The binder covered a surface of saccharomycete Sm protein F made mostly of β-strands, where hydrophobic side chains lay among acidic and basic ones. It was an antibody Fv, numbered here sequentially along each chain. All structures and binding outcomes were in silico predictions from a model of the interface, not measurements.

Target sequence: MSSFQPINPKPFLKTLIGKQVIVRLKWNKTEYKGTLISIDNYMNLQLDKTSEVIYEDGEKKEEVIGEIFIRCNNVLFIREDKEVQNGSDSGEADVKMEDGN

Starting design: VH: EVQLVESGGGLVQPGGSLRLSCAASGFTSDVYRMNWVRQAPGKGLEWVANIFSFSTVAYYVDSVRGRFTISRDNAKNSLYLQMNSLRAEDTAVYYCARTEVPVPPATRRYSAYWGQGTLVTVSS VL: DIQMTQSPSTLSASVGDRVTITCRASQSIYSLLAWYQQKPRKAPKLLIYKASKLQSGVPSRFSGSGSGTEFTLTISSLQPDDFATYYCQQEFDRPRTFGGGTKVEIK

Co-folded model of the target and the binder:
């Protein structure tokens, strides 16, 4: 049985710059869908053209909120939004982000 | 008290260069966007360029792309606009503006602060 | 680039009047629109963000509405301090284009 090896998140994050991403927060079901504009040295994320997706009482609420900054300690995972690429499916797994301590 | 102060404007010939500065003081947030916005005499506002506080990625209006460079020096709390190959249509008051960027999940209040502007005149 | 069209370009009004200024975007900007007030030889001042959110310290007679491509700024009862030029700005895409402005003048 092969062991799972976590991906080093910083090189992977750099490959996502300019792409549509989905960012999930740790403490709620909130997701942010947008273009990853940049990352900083602490792996904090700058997104633009961002939609905030919230689930309340079983209902999905989605709002375009524009430019945001997401601190890495709040991120559960980030992945490329493959639905924007018109059905291309690479089979890529979600990348989980580790807490900074 | 927050303050933005532009400097470096003046009279320059077409094809010349100028470097504008914007000194920031009194701000407590470290997550923001810095902007240059210009206003030609008797005309409206035109967004020129911006840069995010933690990024080297800058954006420009097409009319200045390749001629203007926005940069910042965080140690000096300063923003710069290097303007090369100046043209008569670049004549304007140049404002430095700072907008705070939302940081989820925190409450998302918006603030925008402006300097007094500095005049750039491009004329023979 | 997203074009922002303001109307009217100039508006004459009296103190106490209800004033409405409109802004149209060439494509959807959702609710990502700011309104600014500018007085002669002064920097712009933010009034409204996200189409309808009143900035701290701005009088409640100012309000904004709209989404998508159509937006309005309303002054419910014009005051002497409100004679100024007003600009909308979209915050959805770059460049962050401004409208052409609306000058509100005393009748």
């Amino acid at each position: 049985m092969s062991s799972f090896q976590p991906i080093n998140p910083k090189p992977f994050l750099k490959t996502l710059i300019g792409k549509q991403v989905i960012v999930r927060l740790k403490w709620n079901k909130t997701e942010y869908k947008g273009t990853l504009i940049s990352i900083d040295n602490y792996m904090n994320l700058q997104l633009d053209k961002t939609s905030e997706v919230i689930y309340e009482d079983g209902e999905k609420k989605e709002e375009v909120i524009g430019e945001i900054f997401i601190r890495c300690n709040n991120v559960l995972f980030i992945r490329e939004d493959k639905e924007v690429q018109n059905g291309s499916d690479s089979g890529e797994a979600d990348v989980k982000m580790e807490d900074g301590n | 008290e927050v303050q933005l102060v532009e400097s470096g404007g003046g009279l320059v010939q077409p094809g010349g260069s100028l470097r504008l500065s914007c000194a920031a003081s009194g701000f407590t947030s470290d997550v923001y966007r810095m902007n240059w916005v210009r206003q030609a005499p008797g005309k409206g506002l035109e967004w020129v360029a911006n840069i995010f506080s933690f990024s080297t990625v800058a954006y420009y209006v097409d009319s200045v792309r390749g001629r203007f460079t926005i940069s910042r020096d965080n140690a000096k709390n300063s923003l710069y606009l290097q303007m090369n190959s100046l043209r008569a249509e670049d004549t304007a008051v140049y404002y430095c503006a700072r907008t705070e960027v939302p940081v989820p999940p925190a409450t998302r209040r918006y603030s925008a602060y402006w300097g007094q502007g500095t005049l750039v005149t491009v004329s023979s | 680039d997203i074009q922002m069209t303001q109307s009217p370009s100039t508006l004459s009004a009296s103190v106490g009047d209800r004033v409405t200024i409109t802004c149209r975007a060439s494509q959807s900007i959702y609710s990502l629109l700011a309104w600014y007030q500018q007085k002669p030889r002064k920097a712009p001042k933010l009034l409204i963000y996200k189409a309808s959110k009143l900035q701290s310290g701005v009088p409640s007679r100012f309000s904004g509405s709209g989404s998508g491509t159509e937006f309005t700024l309303t002054i419910s009862s014009l005051q002497p301090d409100d004679f100024a030029t007003y600009y909308c700005q979209q915050e959805f895409d770059r460049p962050r284009t401004f409208g052409g402005g609306t000058k509100v003048e005393i009748k």

Each step was compared with the parent sequence, the best design up to that point. Substitutions were carried forward only where stated.

Step 1 combined heavy-chain V31G, P102W and V103L, and ranked level with the starting design. Trp102 kept the backbone hydrogen bond to target Phe69 and added packing against target Tyr32, Glu52 and Ile65. However, Gly31 only grazed Phe69 and Leu103 lost contact with target Arg71, so gains and losses may have cancelled.

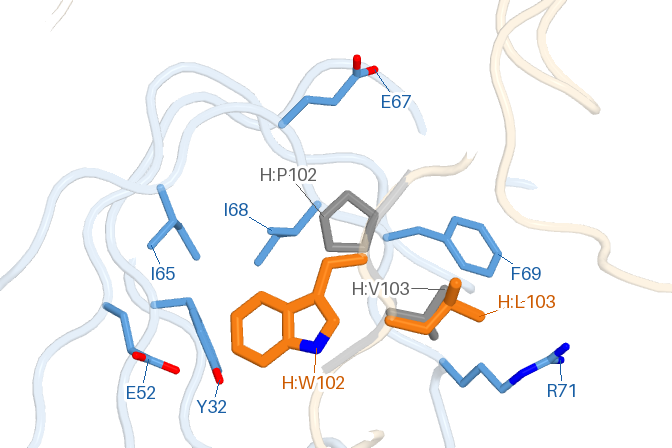
Heavy-chain P102W and V103L (old side chains gray, new orange) near target Tyr32, Glu52, Ile65, Phe69 and Arg71 (blue). Each close-up shows one of several predicted models, with close polar atoms joined by dashes; some don't hold up in repeat predictions, and the text doesn't count them.

Step 2, heavy-chain R33Y and V103Y with light-chain L32W, gave a large predicted loss. Tyr33 replaced a salt bridge to target Glu67 with hydrogen bonds to Glu67 and Gln46, and Tyr103 lost target Arg71. Trp32 lay against target Ile65 and Gly66, as leucine had. No single substitution could be blamed.

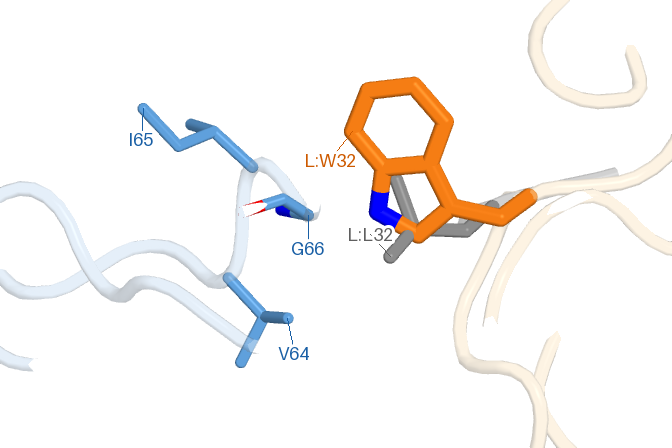
Light-chain L32W beside target Val64, Ile65 and Gly66.

In step 3, heavy-chain F52Y outperformed the starting design in silico and entered the parent sequence. Phenylalanine had rested against target Gln46 and Phe69; tyrosine contacted Gln46 and Glu67, hydrogen-bonding to the latter. The added hydroxyl probably helped by giving that carboxylate a donor while preserving the ring for packing.

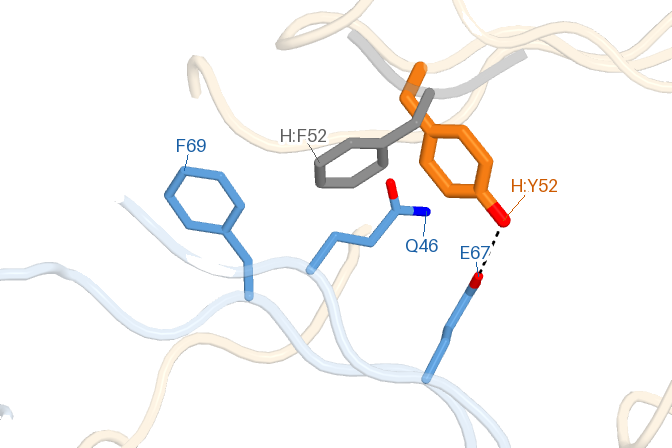
Heavy-chain F52Y with target Gln46, Glu67 and Phe69.

With heavy-chain S55L, V103A and P104D in step 4, the modelled interface deteriorated sharply. Leu55 found no stable partner, and Ala103 lost target Arg71. Asp104 gained a salt bridge to Arg71 and a hydrogen bond to target Asn74, but gave up proline's packing against target Tyr32 and Ile68. A charge may have suited that hydrophobic patch poorly, though it was not tested alone.

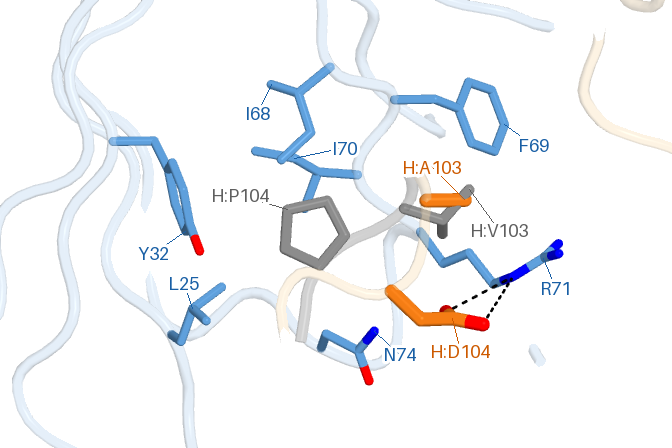
Heavy-chain P104D and V103A among target Tyr32, Ile68, Phe69, Arg71 and Asn74.

Light-chain F92Y, in step 5, left the ranking essentially unchanged. The ring still lay against target Lys49 and now also reached Val64, without evident benefit.

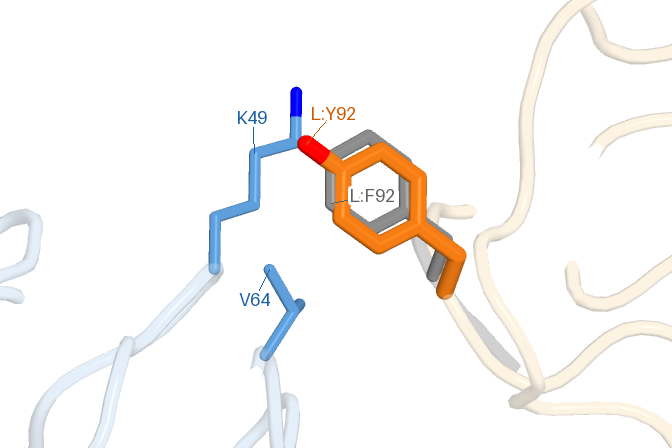
Light-chain F92Y beside target Lys49 and Val64.

Step 6 joined heavy-chain R33K and R108W to light-chain F92D, and ranked far worse. Lys33 retained the salt bridge to target Glu67, and Asp92 formed one with target Lys49. Trp108 traded a salt bridge to target Glu52 for packing against Ile65 and Ile68. The binder also shifted, separating heavy-chain Asp30 from target Arg71 and heavy-chain Val31 from target Phe69, which may have outweighed the new contacts.

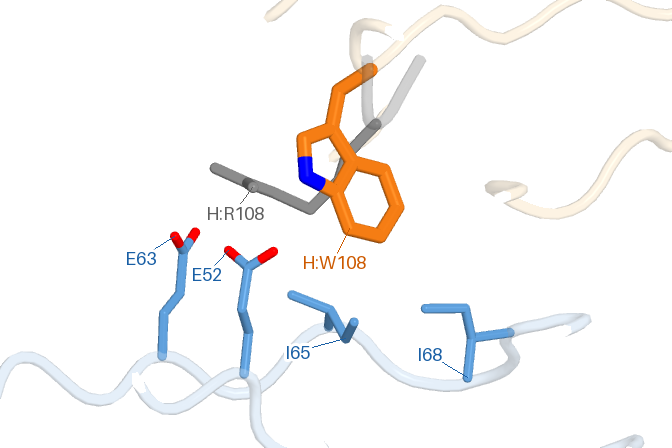
Heavy-chain R108W near target Glu52, Glu63, Ile65 and Ile68.

In step 7, heavy-chain V103F was predicted to bind about as well as the parent sequence. Valine had touched target Phe69 and Arg71, whereas the larger ring touched only Phe69.

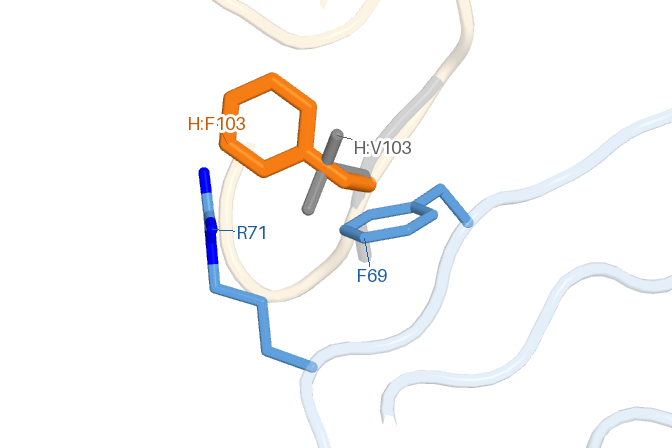
Heavy-chain V103F with target Phe69 and Arg71.

Step 8, heavy-chain V103S, also ranked level. Serine kept only the target Phe69 contact, while heavy-chain Ser55 gained a hydrogen bond to target Gln46. Position 103 apparently needed neither bulk nor hydrophobicity.

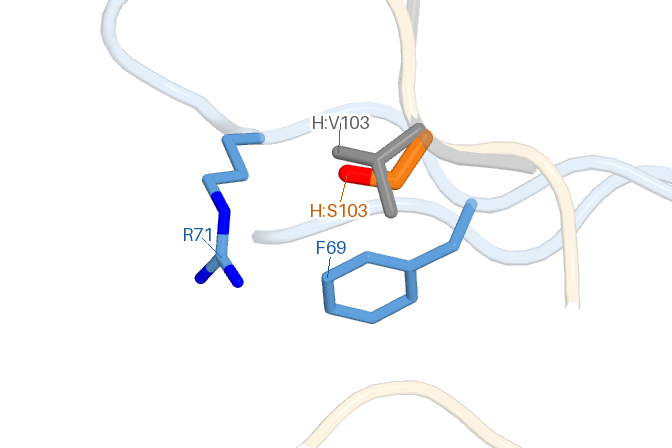
Heavy-chain V103S with target Phe69 and Arg71.

Heavy-chain S55H brought no clear predicted change in step 9. Serine had merely brushed target Ser38 and Gln46, and histidine hydrogen-bonded to Gln46. Elsewhere, heavy-chain Arg108 lost its salt bridge to target Glu52.

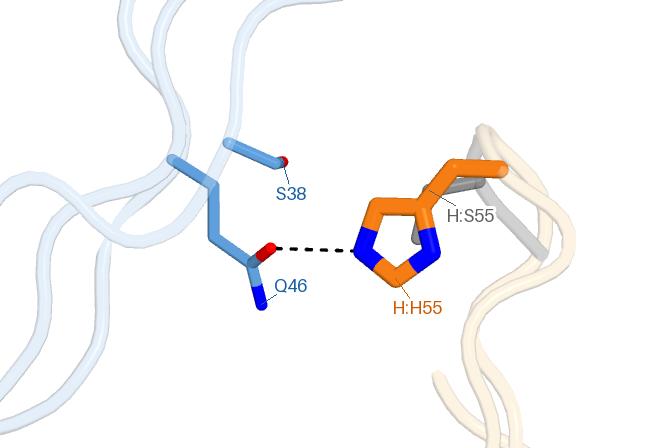
Heavy-chain S55H beside target Ser38 and Gln46.

Step 10 combined heavy-chain P104A and R108P with light-chain F92Y, and matched the parent sequence in silico. Ala104 stayed against target Tyr32 and Ile68, reached Ile70, and made backbone hydrogen bonds to Phe69 and Asn74; unlike proline, alanine has a backbone NH to donate. Pro108 lost target Glu52, possibly offsetting this, and Tyr92 remained on target Lys49.

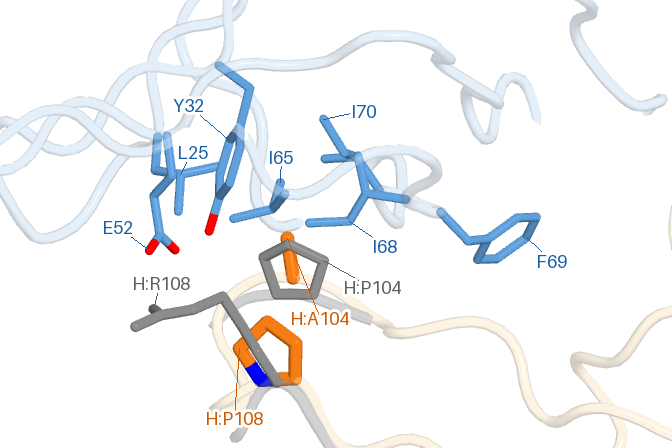
Heavy-chain P104A and R108P near target Tyr32, Glu52, Ile68, Phe69 and Ile70.

Heavy-chain F54S with light-chain Y30P and F92W ranked about the same in step 11. Ser54 lost target Gln46 but kept Phe69, while Pro30 and Trp92 preserved the contacts with target Val64 and Lys49, respectively. These positions seemed to tolerate quite different shapes.

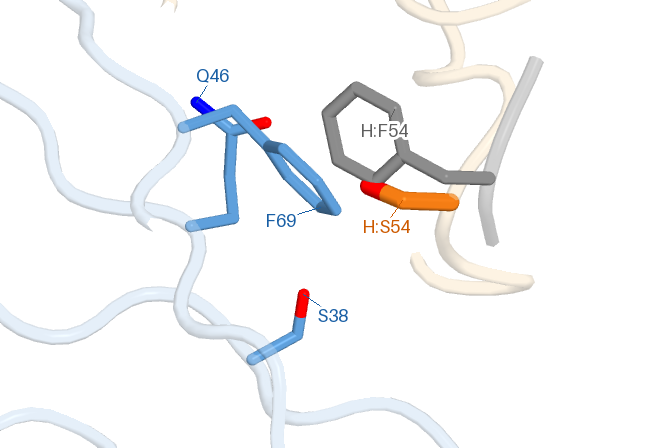
Heavy-chain F54S with target Ser38, Gln46 and Phe69.

Step 12, heavy-chain P105R, gave neither a predicted gain nor a loss. Proline had skimmed target Leu25 and Asn74, whereas arginine settled against Trp27 and Asn74. The contacts did not explain why this closer packing earned nothing.

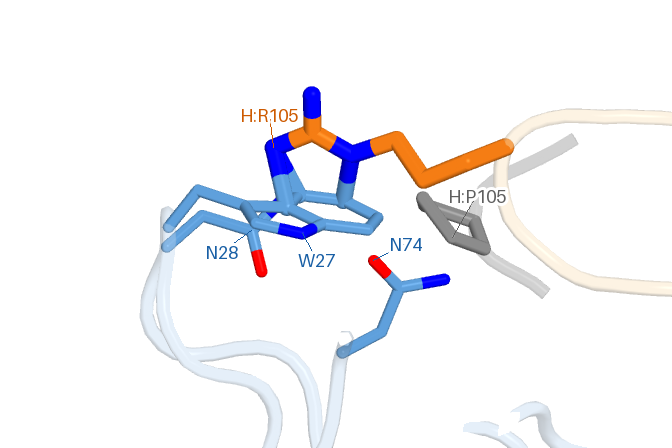
Heavy-chain P105R near target Trp27, Asn28 and Asn74, with the old binder superposed on the new pose.

In step 13, heavy-chain V31M and F54Q with light-chain R96Y hardly moved the ranking. Met31 extended from target Phe69 to Asn44 and Arg71, while Gln54 lost target Gln46. Tyr96 exchanged a salt bridge to target Glu67 for a hydrogen bond, so opposing effects may have balanced.

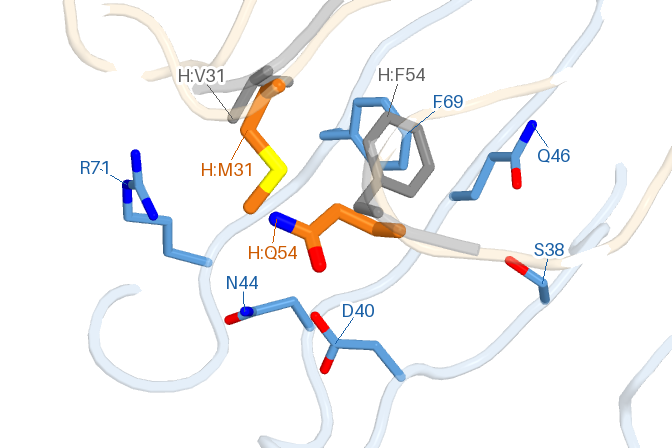
Heavy-chain V31M and F54Q among target Asn44, Gln46, Phe69 and Arg71.

Light-chain K50D ranked alongside the parent sequence in step 14. The charge reversal removed a salt bridge to target Glu63, and the one between heavy-chain Arg108 and target Glu52 also disappeared. Both seemed dispensable, perhaps because water competes well for such charges.

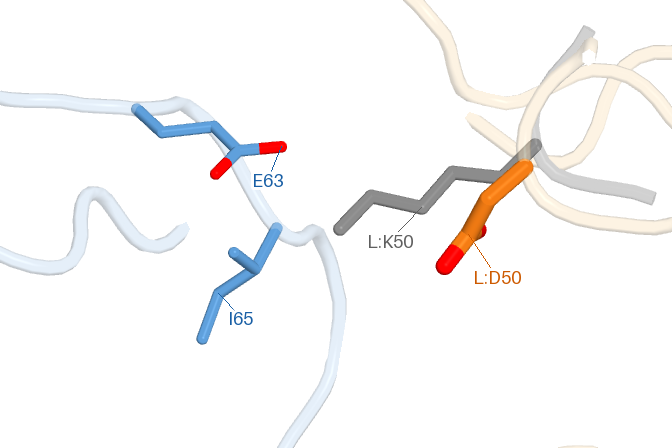
Light-chain K50D near target Glu63 and Ile65.

Step 15, heavy-chain V103D, underperformed in silico. Aspartate formed a salt bridge with target Arg71 but abandoned Phe69, and the binder shifted. Every other residue tried at 103 kept the Phe69 contact, suggesting that the charge pair was a poor exchange for it.

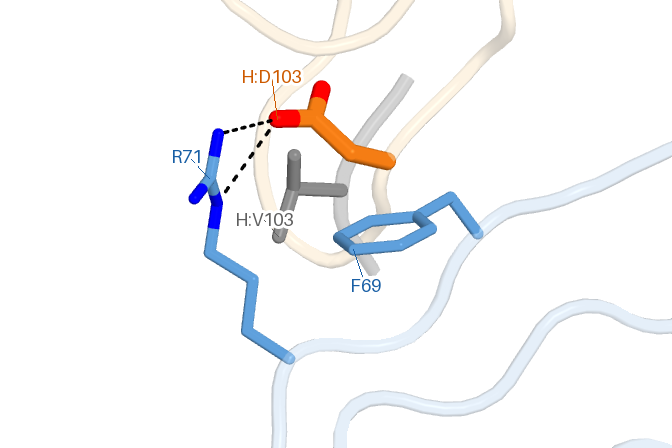
Heavy-chain V103D with target Phe69 and Arg71.

With heavy-chain R33V and P104A plus light-chain F92Y in step 16, predicted binding held steady. Val33 lost the salt bridge to target Glu67, and Tyr92 stayed on target Lys49. Ala104 again added packing against target Ile70 and a backbone hydrogen bond to Phe69, which may have compensated.

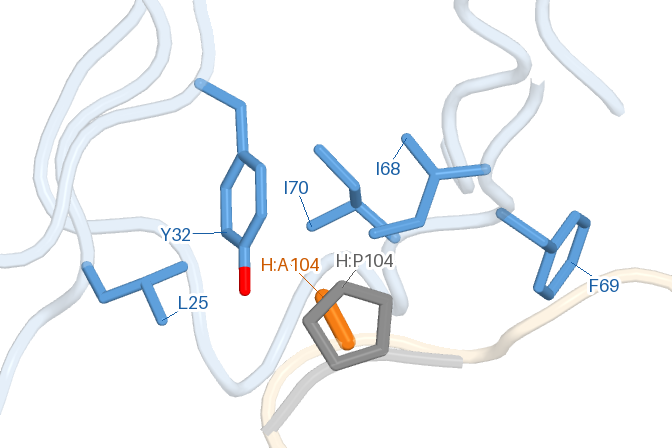
Heavy-chain P104A among target Leu25, Tyr32, Ile68, Phe69 and Ile70.

Step 17, heavy-chain R33F and Y52T with light-chain Y30V, was predicted to bind worse. Phe33 touched target Glu67 without a salt bridge, and the short Thr52 lost the hydrogen bond to it and scarcely reached target Gln46. Val30 kept target Val64. Removing two polar partners of Glu67 together was a plausible cause.

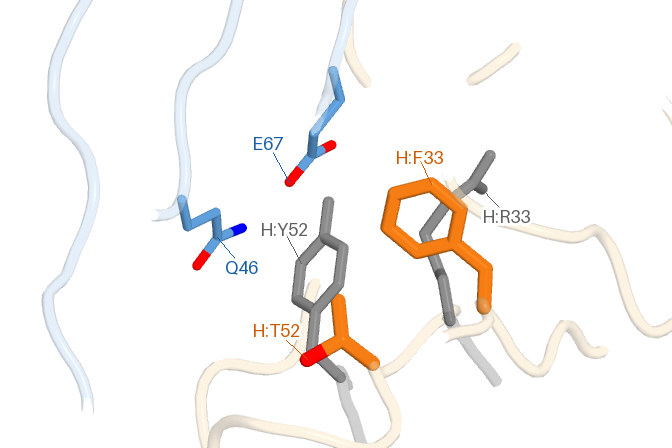
Heavy-chain Y52T and R33F beside target Gln46 and Glu67.

In step 18, heavy-chain P105G and A106E with light-chain F92Y improved the modelled interface, and all three were kept. Where alanine had no lasting contact, Glu106 lay against target Arg71 and formed a salt bridge with it. Gly105 only brushed target Trp27, and Tyr92 contacted target Lys49 and Val64. Heavy-chain Arg108 lost its salt bridge to target Glu52 and sat near the like-charged Arg71. Since F92Y alone had been neutral, the loop substitutions probably contributed, but their effects were not separated.

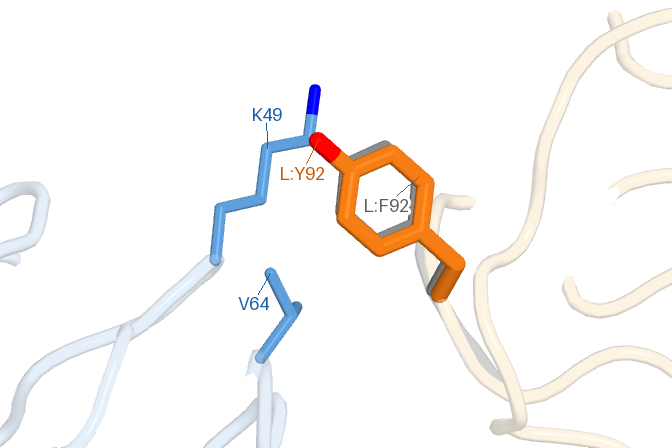
Light-chain F92Y with target Lys49 and Val64.

The best design carried heavy-chain F52Y, P105G and A106E and light-chain F92Y. It ranked far better than the start, with a confidently predicted interface.

Final design: VH: EVQLVESGGGLVQPGGSLRLSCAASGFTSDVYRMNWVRQAPGKGLEWVANIYSFSTVAYYVDSVRGRFTISRDNAKNSLYLQMNSLRAEDTAVYYCARTEVPVPGETRRYSAYWGQGTLVTVSS VL: DIQMTQSPSTLSASVGDRVTITCRASQSIYSLLAWYQQKPRKAPKLLIYKASKLQSGVPSRFSGSGSGTEFTLTISSLQPDDFATYYCQQEYDRPRTFGGGTKVEIK

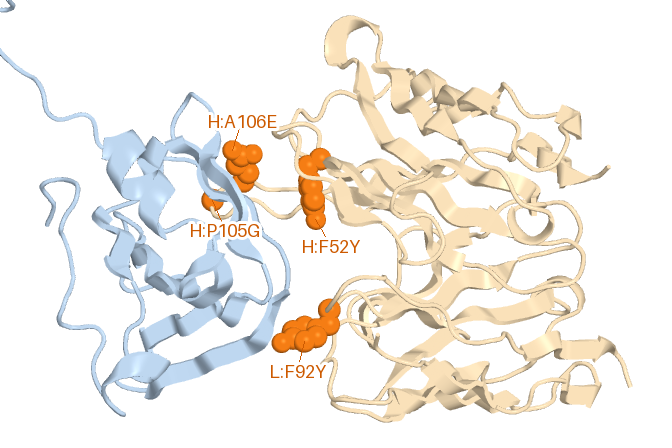
The whole final complex, with the target pale blue, the binder pale orange and side chains that differ from the start as orange spheres.

Overall, the predictions favored a binder that held the target stretch from Glu67 to Arg71. The clearest preference was for tyrosine at heavy-chain 52, an aromatic hydrogen-bond donor to target Glu67, which also paired with heavy-chain Arg33 and light-chain Arg94 and Arg96. The favored heavy-chain loop offered a backbone hydrogen bond from 102 to target Phe69, an uncharged residue at 103, and proline or alanine at 104 against target Tyr32 and Ile68. Glutamate at 106, next to glycine, appeared to suit target Arg71, and several aromatic residues served at light-chain 92 against target Lys49.

The predictions disfavored aspartate at heavy-chain 103. On the weaker evidence of combined substitutions, they also disfavored aspartate at heavy-chain 104, aromatic residues at heavy-chain 33, and stripping target Glu67 of two polar partners at once. A new salt bridge accompanied a predicted gain only when the existing hydrophobic packing survived.